The starting design is a 92-residue minibinder of three helices, which lays its second helix along an acidic face of its target, a Knr4/Smi1-like domain-containing protein, with the first helix alongside. All structures and outcomes described here are predicted by computation, and none has been measured.

Target sequence: MNYSQVEQFIKENVEDDDFTGRISIEKINEIQESLNVKLPESYKWFLKNYGAGGIYGVDILGHGKVSPRVVTVTENYRNHYGLIDGIVVIEYVDEFSYCLDTNKMEGGECPVILWENQEDYGRTVADNFLYFFMEELEESKENWEEDEDWEDEE

Starting design: DDEDEDDLVHKILRKFYRKFIKQMARAEKRAKSVREFRIKVFKYLYRFRALLLKAFRRYGFDLETFFSFMDFLRAIARAFLDLYRRRLRRRR

The two are predicted to dock like this:
């Protein structure tokens, strides 16, 4: 799996308003400064090329058209839900969140974890963001498109 | 007019309902634990929320209907989880 495969997948499936759009390196540096973290290369690639969002209902936090939601949500979790420093919230789903664990950075990448508003940070779901992101997109497309065939039943 | 909009919103909601039920059933069949099933249930519910909200904004439908329908789907999701837990207890 590489960036070109993910880029092609997105190009073939994207609709208007799925992503907020490219942001500058200066905005990425501001995100890192605000959260006091170093972001993995693959998530910086996502910010630079897509900003925030996803396809088929996937919604990756990043930089919105006006504000950096990845910063505001992560800071809110630190202030109100006990999220420790170094953890960056990139997708939240009701009772749990997917986060970058930048405390475990290795070779410019870090794991993606599932965090359930508890002190457990060991629930790794992907070795890096790029793999996580592609898996999320593929799963959501498969679920949505497979279900379209059921309307042809007799 | 208002009757045509009511027909369209109901058609869209029925489509989403049917897709949601099928995705819940598929997730239930594939899950290997209550925890795994619960994660999929809420992840898929949130993705449906995003997709349905986009449809409602595109057509200008009333957002109170959106919220009521999402409450309904959440209740269905809980029912799937409750039945799954009961089924596993009996097998245990």
């Amino acid at each position: 799996m590489n960036y070109s495969q993910v880029e092609q997948f997105i190009k073939e499936n994207v609709e208007d308003d799925d992503f907020t759009g490219r942001i500058s390196i200066e905005k990425i540096n501001e995100i890192q400064e605000s959260l006091n973290v170093k972001l993995p290369e693959s998530y910086k690639w996502f910010l630079k090329n897509y900003g925030a969002g996803g396809i088929y209902g996937v919604d990756i936090l990043g930089h919105g058209k006006v504000s950096p939601r990845v910063v505001t949500v992560t800071e809110n979790y630190r202030n109100h839900y006990g999220l420790i420093d170094g953890i960056v919230v990139i997708e939240y789903v009701d009772e749990f969140s997917y986060c970058l664990d930048t405390n475990k950075m290795e070779g410019g990448e870090c794991p993606v974890i599932l965090w359930e508003n508890q002190e457990d940070y060991g629930r790794t779901v992907a070795d890096n963001f790029l793999y996580f992101f592609m898996e999320e997109l593929e799963e959501s497309k498969e679920n949505w498109e497979e279900d379209e065939d059921w309307e042809d039943e007799e | 007019d208002d009757e045509d909009e009511d027909d369209l919103v109901h058609k869209i909601l029925r489509k989403f309902y049917r897709k949601f039920i099928k995705q819940m059933a598929r997730a239930e069949k594939r899950a290997k634990s209550v925890r795994e099933f619960r994660i999929k249930v809420f992840k898929y519910l949130y993705r449906f929320r995003a997709l349905l909200l986009k449809a409602f904004r595109r057509y200008g439908f009333d957002l109170e209907t959106f919220f009521s329908f999402m409450d309904f789907l959440r209740a269905i999701a809980r029912a799937f989880l409750d039945l799954y837990r009961r089924r596993l207890r009996r097998r245990r």

The binder's Lys40, Lys43 and Arg47 gather around target Glu136 and Glu139. To one side, binder Ile39 rests on target Phe96 and Leu114; to the other, binder Phe16, Phe48 and Leu51 meet target Trp144. Each step modifies the working design, the best-ranked sequence up to that point.

The first step is Q23E+Y44F. Gln23 hydrogen-bonds to target Asp147 and the Asn143 backbone, and Tyr44 to target Glu139 and Asn143. The variant ranks worse. Both new side chains only graze Asn143. Losing the hydroxyl and placing an acid near Asp147 may each contribute.

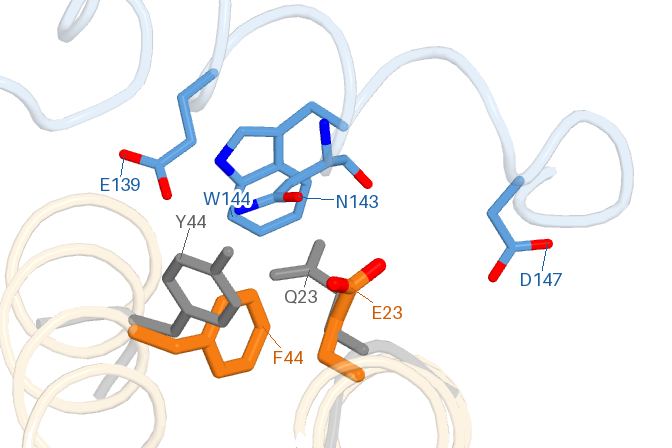
Q23E+Y44F is shown near target Glu139, Asn143 and Asp147, with old side chains gray, new ones orange and target residues blue. Only one of the repeated predictions is pictured each time, with dashes for its possible hydrogen bonds; some don't hold up in repeat predictions, and the text doesn't count them.

R58K alters a second-helix arginine that just reaches target Glu15. The ranking is essentially unchanged, and the starting design stays. Lysine finds no lasting partner, suggesting that this marginal contact matters little.

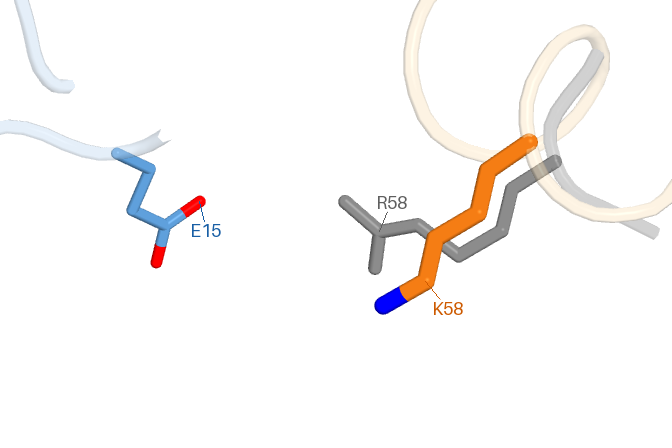
R58K is shown beside target Glu15.

In K22Y+L51V, the original lysine lies against target Trp150, and the leucine against target Tyr56, Gly57 and Trp144. The pair comes out behind in the prediction. Tyr22 hydrogen-bonds to target Glu146, while Val51 retains only Trp144. The shorter reach of valine is a plausible cause, though the two effects are not separated.

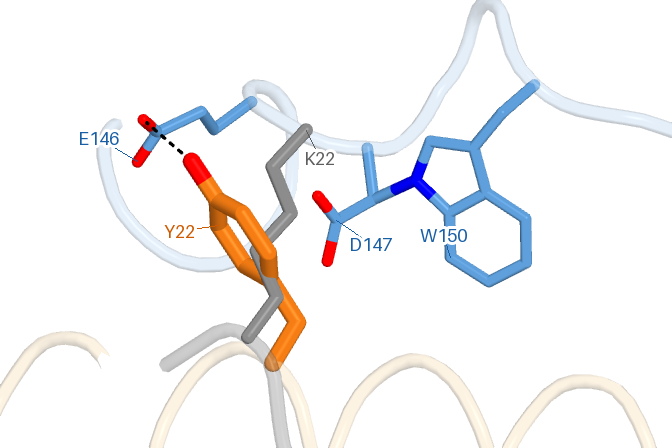
K22Y appears with target Glu146, Asp147 and Trp150.

I39K puts a charge where isoleucine covers target Phe96 and Leu114. It ranks worse. Lysine keeps Phe96 and pairs with target Glu116, but leaves Leu114 and approaches the positive target Arg123, while binder Arg38 loses its own bridge to Glu116. The new ion pair seems a poor exchange for hydrophobic packing.

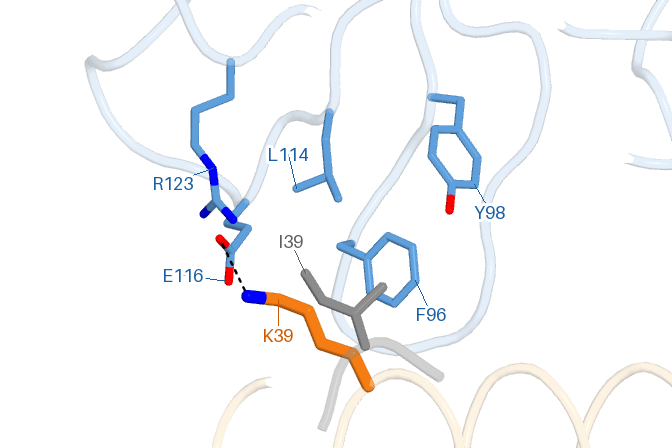
I39K is drawn among target Phe96, Leu114, Glu116 and Arg123.

K40S+R47Q replaces two partners of target Glu139, of which Arg47 also bridges to target Glu136. The prediction puts this variant behind. Ser40 makes no stable contact, and Gln47 hydrogen-bonds to the target backbone at Tyr56 and Ser140. These neutral bonds probably fail to repay the lost salt bridges.

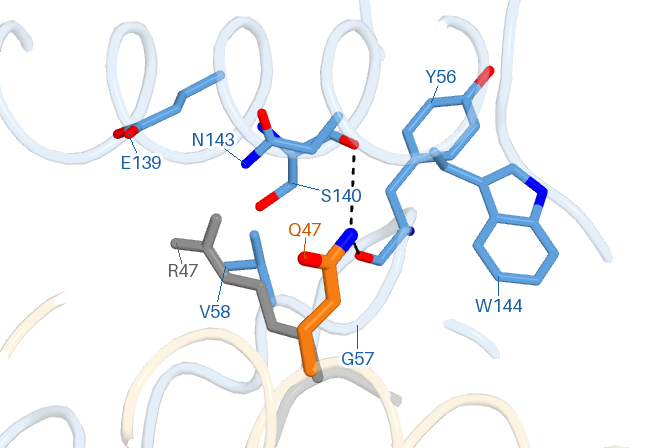
R47Q is shown with target Tyr56, Glu139 and Ser140.

K22G+R47N removes the side chain lying on target Trp150, together with the arginine bridging target Glu136 and Glu139. The result is about level, and neither substitution is kept. Asn47 holds the contact with target Gly57 and hydrogen-bonds to Ser140, while Gly22 brushes target Asp147. Either asparagine is tolerated or glycine offsets its cost.

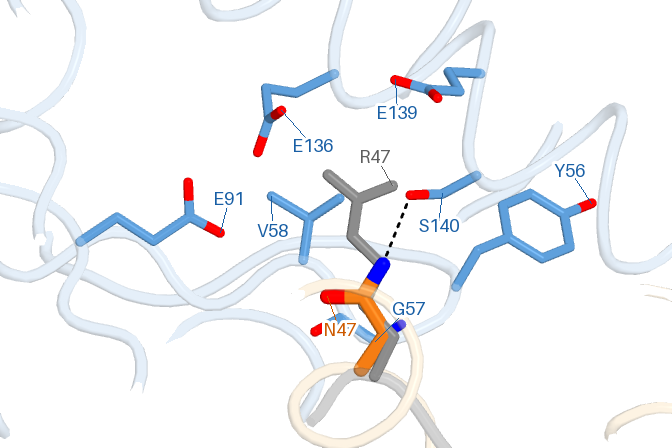
R47N is shown with target Gly57, Glu136, Glu139 and Ser140.

K54Y changes a lysine that pairs with target Glu15 and Asp18 and bonds to the Asp16 backbone. The design ranks worse. Tyrosine merely skims Asp16, so this acidic loop appears to prefer a flexible cation to a neutral ring.

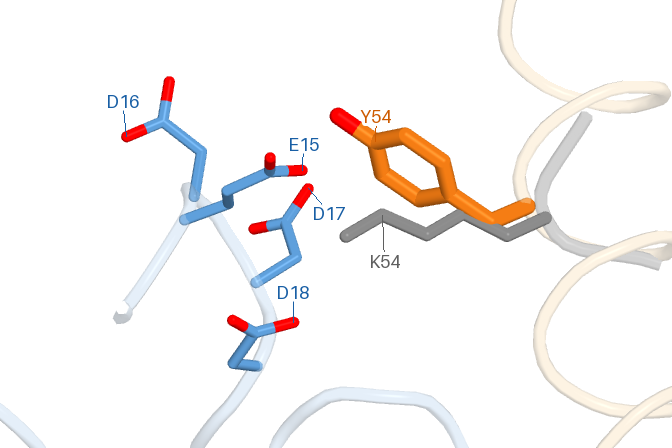
K54Y faces the target loop from Glu15 to Asp18.

F42Y+Y46R acts where Phe42 loosely borders target residues 93 to 96 and Tyr46 rests on target Val93 and Asp94. It comes out ahead in the prediction and becomes the working design. Tyr42 settles against target Glu95, and Arg46 forms a salt bridge with target Asp59 while packing against Tyr92 and bonding to its backbone. Engaging another carboxylate and fitting the strand edge more closely could both help, so the gain belongs to the pair.

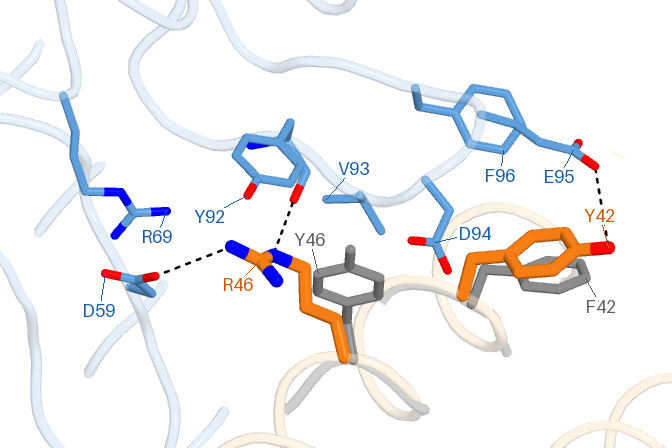
F42Y+Y46R is shown with target Asp59 and Tyr92 through Phe96.

L51H places a polar ring where leucine spans target Tyr56, Gly57 and Trp144. This variant ranks far worse. Histidine still meets both aromatic residues and bonds to the Tyr56 backbone, but loses Gly57, and binder Arg47 and Lys54 each give up a contact. The likely costs are burial of a polar group and a poorer fit.

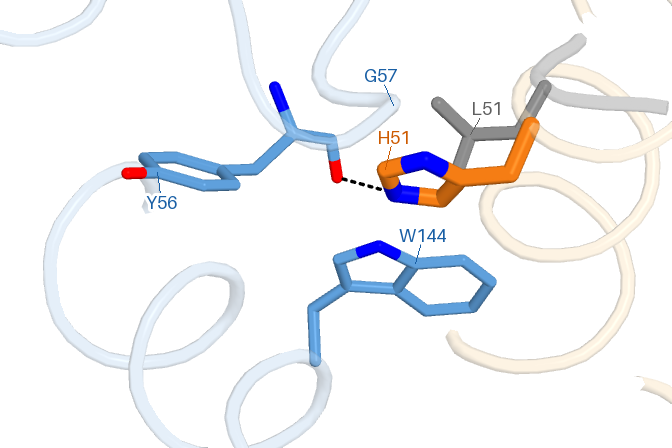
L51H is drawn against target Tyr56, Gly57 and Trp144.

Y44K replaces the tyrosine that both lies against and hydrogen-bonds to target Glu139 and Asn143. It falls behind in the prediction. Lysine hardly reaches Asn143 and forms no bridge to Glu139, which suggests that positive charge cannot stand in for a well-placed ring and hydroxyl.

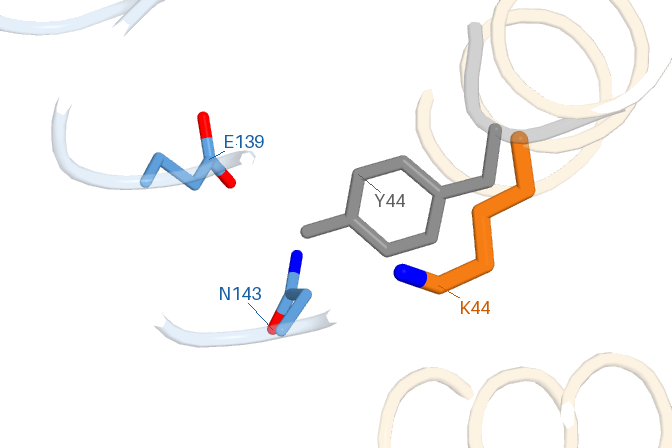
Y44K appears beside target Glu139 and Asn143.

R14K+L63M changes residues of the first and third helices that have no persistent contact with the target. The ranking holds steady, and the pair is set aside. The replacements make no such contact either, which probably explains the indifference.

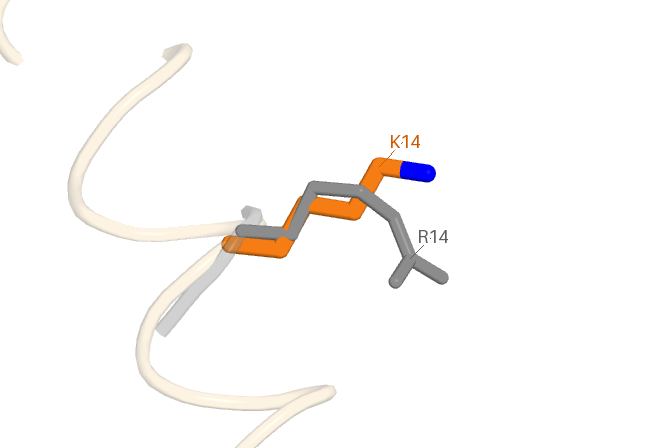
R14K is shown with no target residue near enough to draw.

K22G is next made alone, at a lysine that now lies against target Asp147. It ranks better and is carried forward. Glycine scarcely meets Asp147, but binder Arg26, a helical turn away, now pairs with that aspartate and rests on target Glu146. Removing the lysine may make room for the arginine. A similar benefit could have masked a cost of R47N earlier.

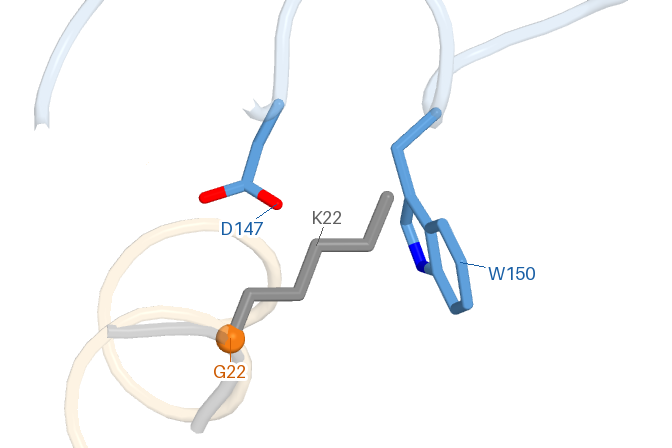
K22G is shown near target Asp147 and Trp150.

L51A+R92Q shortens the leucine on target Tyr56, Gly57 and Trp144 and alters the binder's unengaged last residue. The variant comes out far behind in the prediction. Ala51 reaches only Trp144, and Gln92 remains free of the target. Lost packing at position 51 is the likelier cause, in line with the valine variant.

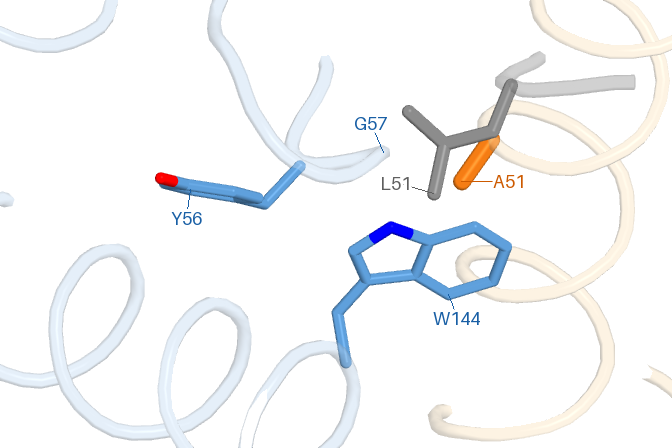
L51A is drawn with target Tyr56, Gly57 and Trp144.

R35D+R47M removes two arginines: Arg35 touches target Phe96 and pairs with Glu116, while Arg47 bridges target Glu136 and Glu139. The combination ranks far worse. Asp35 pairs with target Arg123 but sits close to the like-charged Glu116. Met47 lies against target Tyr56, Gly57 and Ser140, packing that apparently cannot make up for the missing charges.

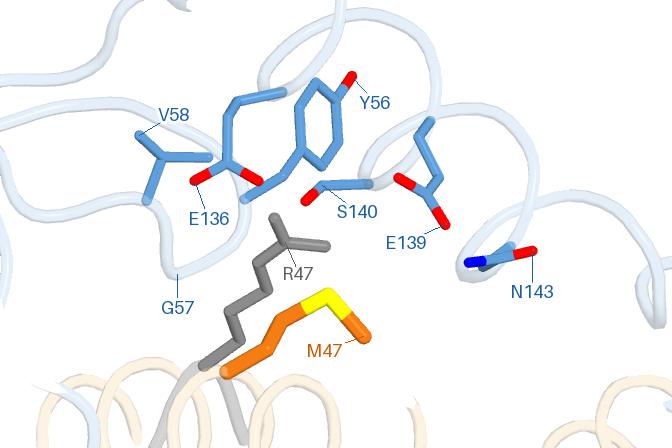
R47M is shown among target Tyr56, Gly57, Glu136, Glu139 and Ser140.

A50N+M70R changes an alanine on target Gly57 and a third-helix methionine with no regular target partner. The prediction is about even, leaving the working design as it is. Asn50 adds a bond to the Gly57 backbone and Arg70 stays unengaged. Losses elsewhere, including the bridge from binder Lys40 to target Glu139, may cancel any gain.

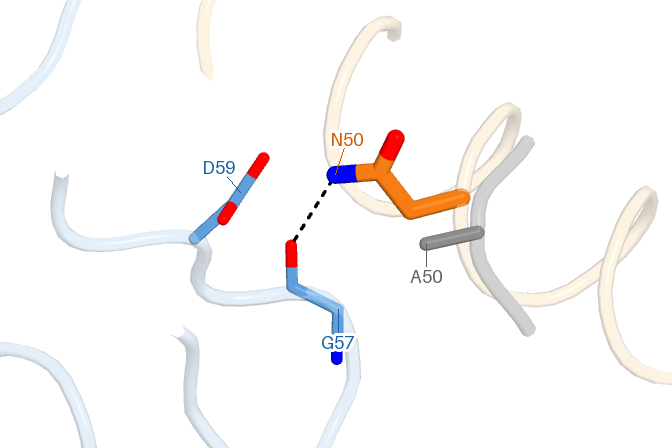
A50N appears with target Gly57 and Asp59.

K19V+I39K alters both flanks of the interface, where Lys19 lies along target Trp144 and bonds to its backbone, and Ile39 covers target Phe96 and Leu114. It ranks far worse. The binder cannot be placed reliably on the target, so no new contacts can be described. I39K was already unfavorable alone, and disturbing a second anchor may compound it.

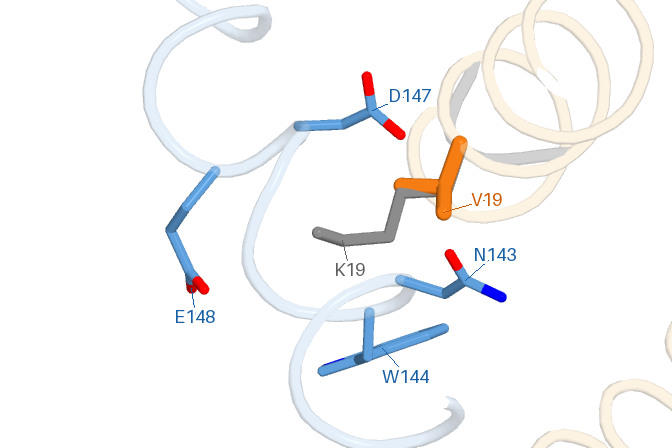
K19V is overlaid on the working design's pose, near target Asn143, Trp144 and Asp147.

R47Q alone replaces the arginine that lies over target Gly57, Val58 and Ser140 and bridges Glu136 and Glu139. The prediction places it far behind. Glutamine bonds to target Asn143 and the backbone of Tyr56 and Ser140, but both bridges vanish, and binder Tyr44 loses its hold on Glu139. Arginine thus seems to supply charge and to support its neighbor's contacts.

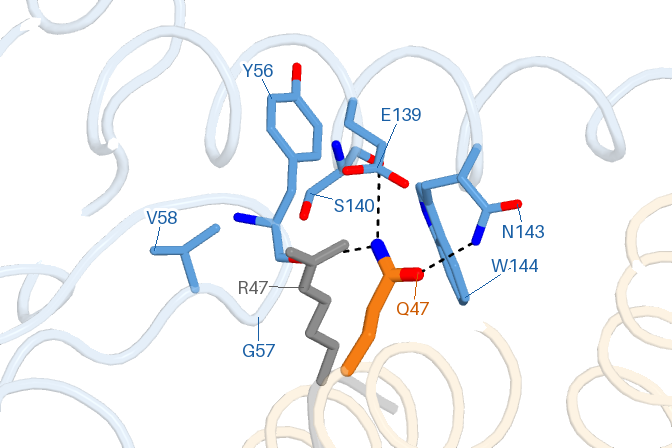
R47Q is shown with target Tyr56, Glu139, Ser140 and Asn143.

The best design overall carries K22G+F42Y+Y46R. It ranks better than the start, and its interface is predicted with confidence.

Final design: DDEDEDDLVHKILRKFYRKFIGQMARAEKRAKSVREFRIKVYKYLRRFRALLLKAFRRYGFDLETFFSFMDFLRAIARAFLDLYRRRLRRRR

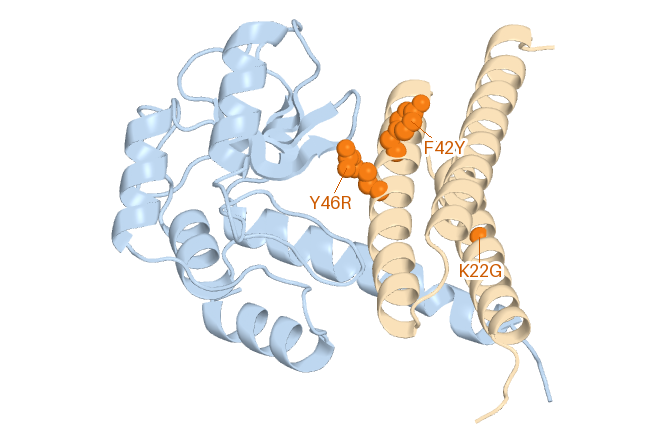
The final complex is shown with the target pale blue, the binder pale orange and the side chains that differ from the start as orange spheres.

Against this target, the predictions favor a helix whose positive charges meet particular carboxylates: binder Arg47 at target Glu136 and Glu139, and binder Lys54 at target Glu15 and Asp18. They also favor hydrophobic side chains that fill two patches, binder Leu51 across target Tyr56, Gly57 and Trp144, and binder Ile39 on target Phe96 and Leu114. Tyrosine suits binder position 44, where it both packs and hydrogen-bonds. The binder's Tyr42 and Arg46 together suit the target surface around Tyr92, and glycine is preferred to lysine at binder position 22.

The predictions disfavor smaller or polar residues at binder position 51, lysine at 39 or 44, and, in most variants, loss of the charge at 47 or 54. Even on so acidic a surface, an added cation or hydrogen bond is not expected to improve binding when it displaces a side chain that already fits.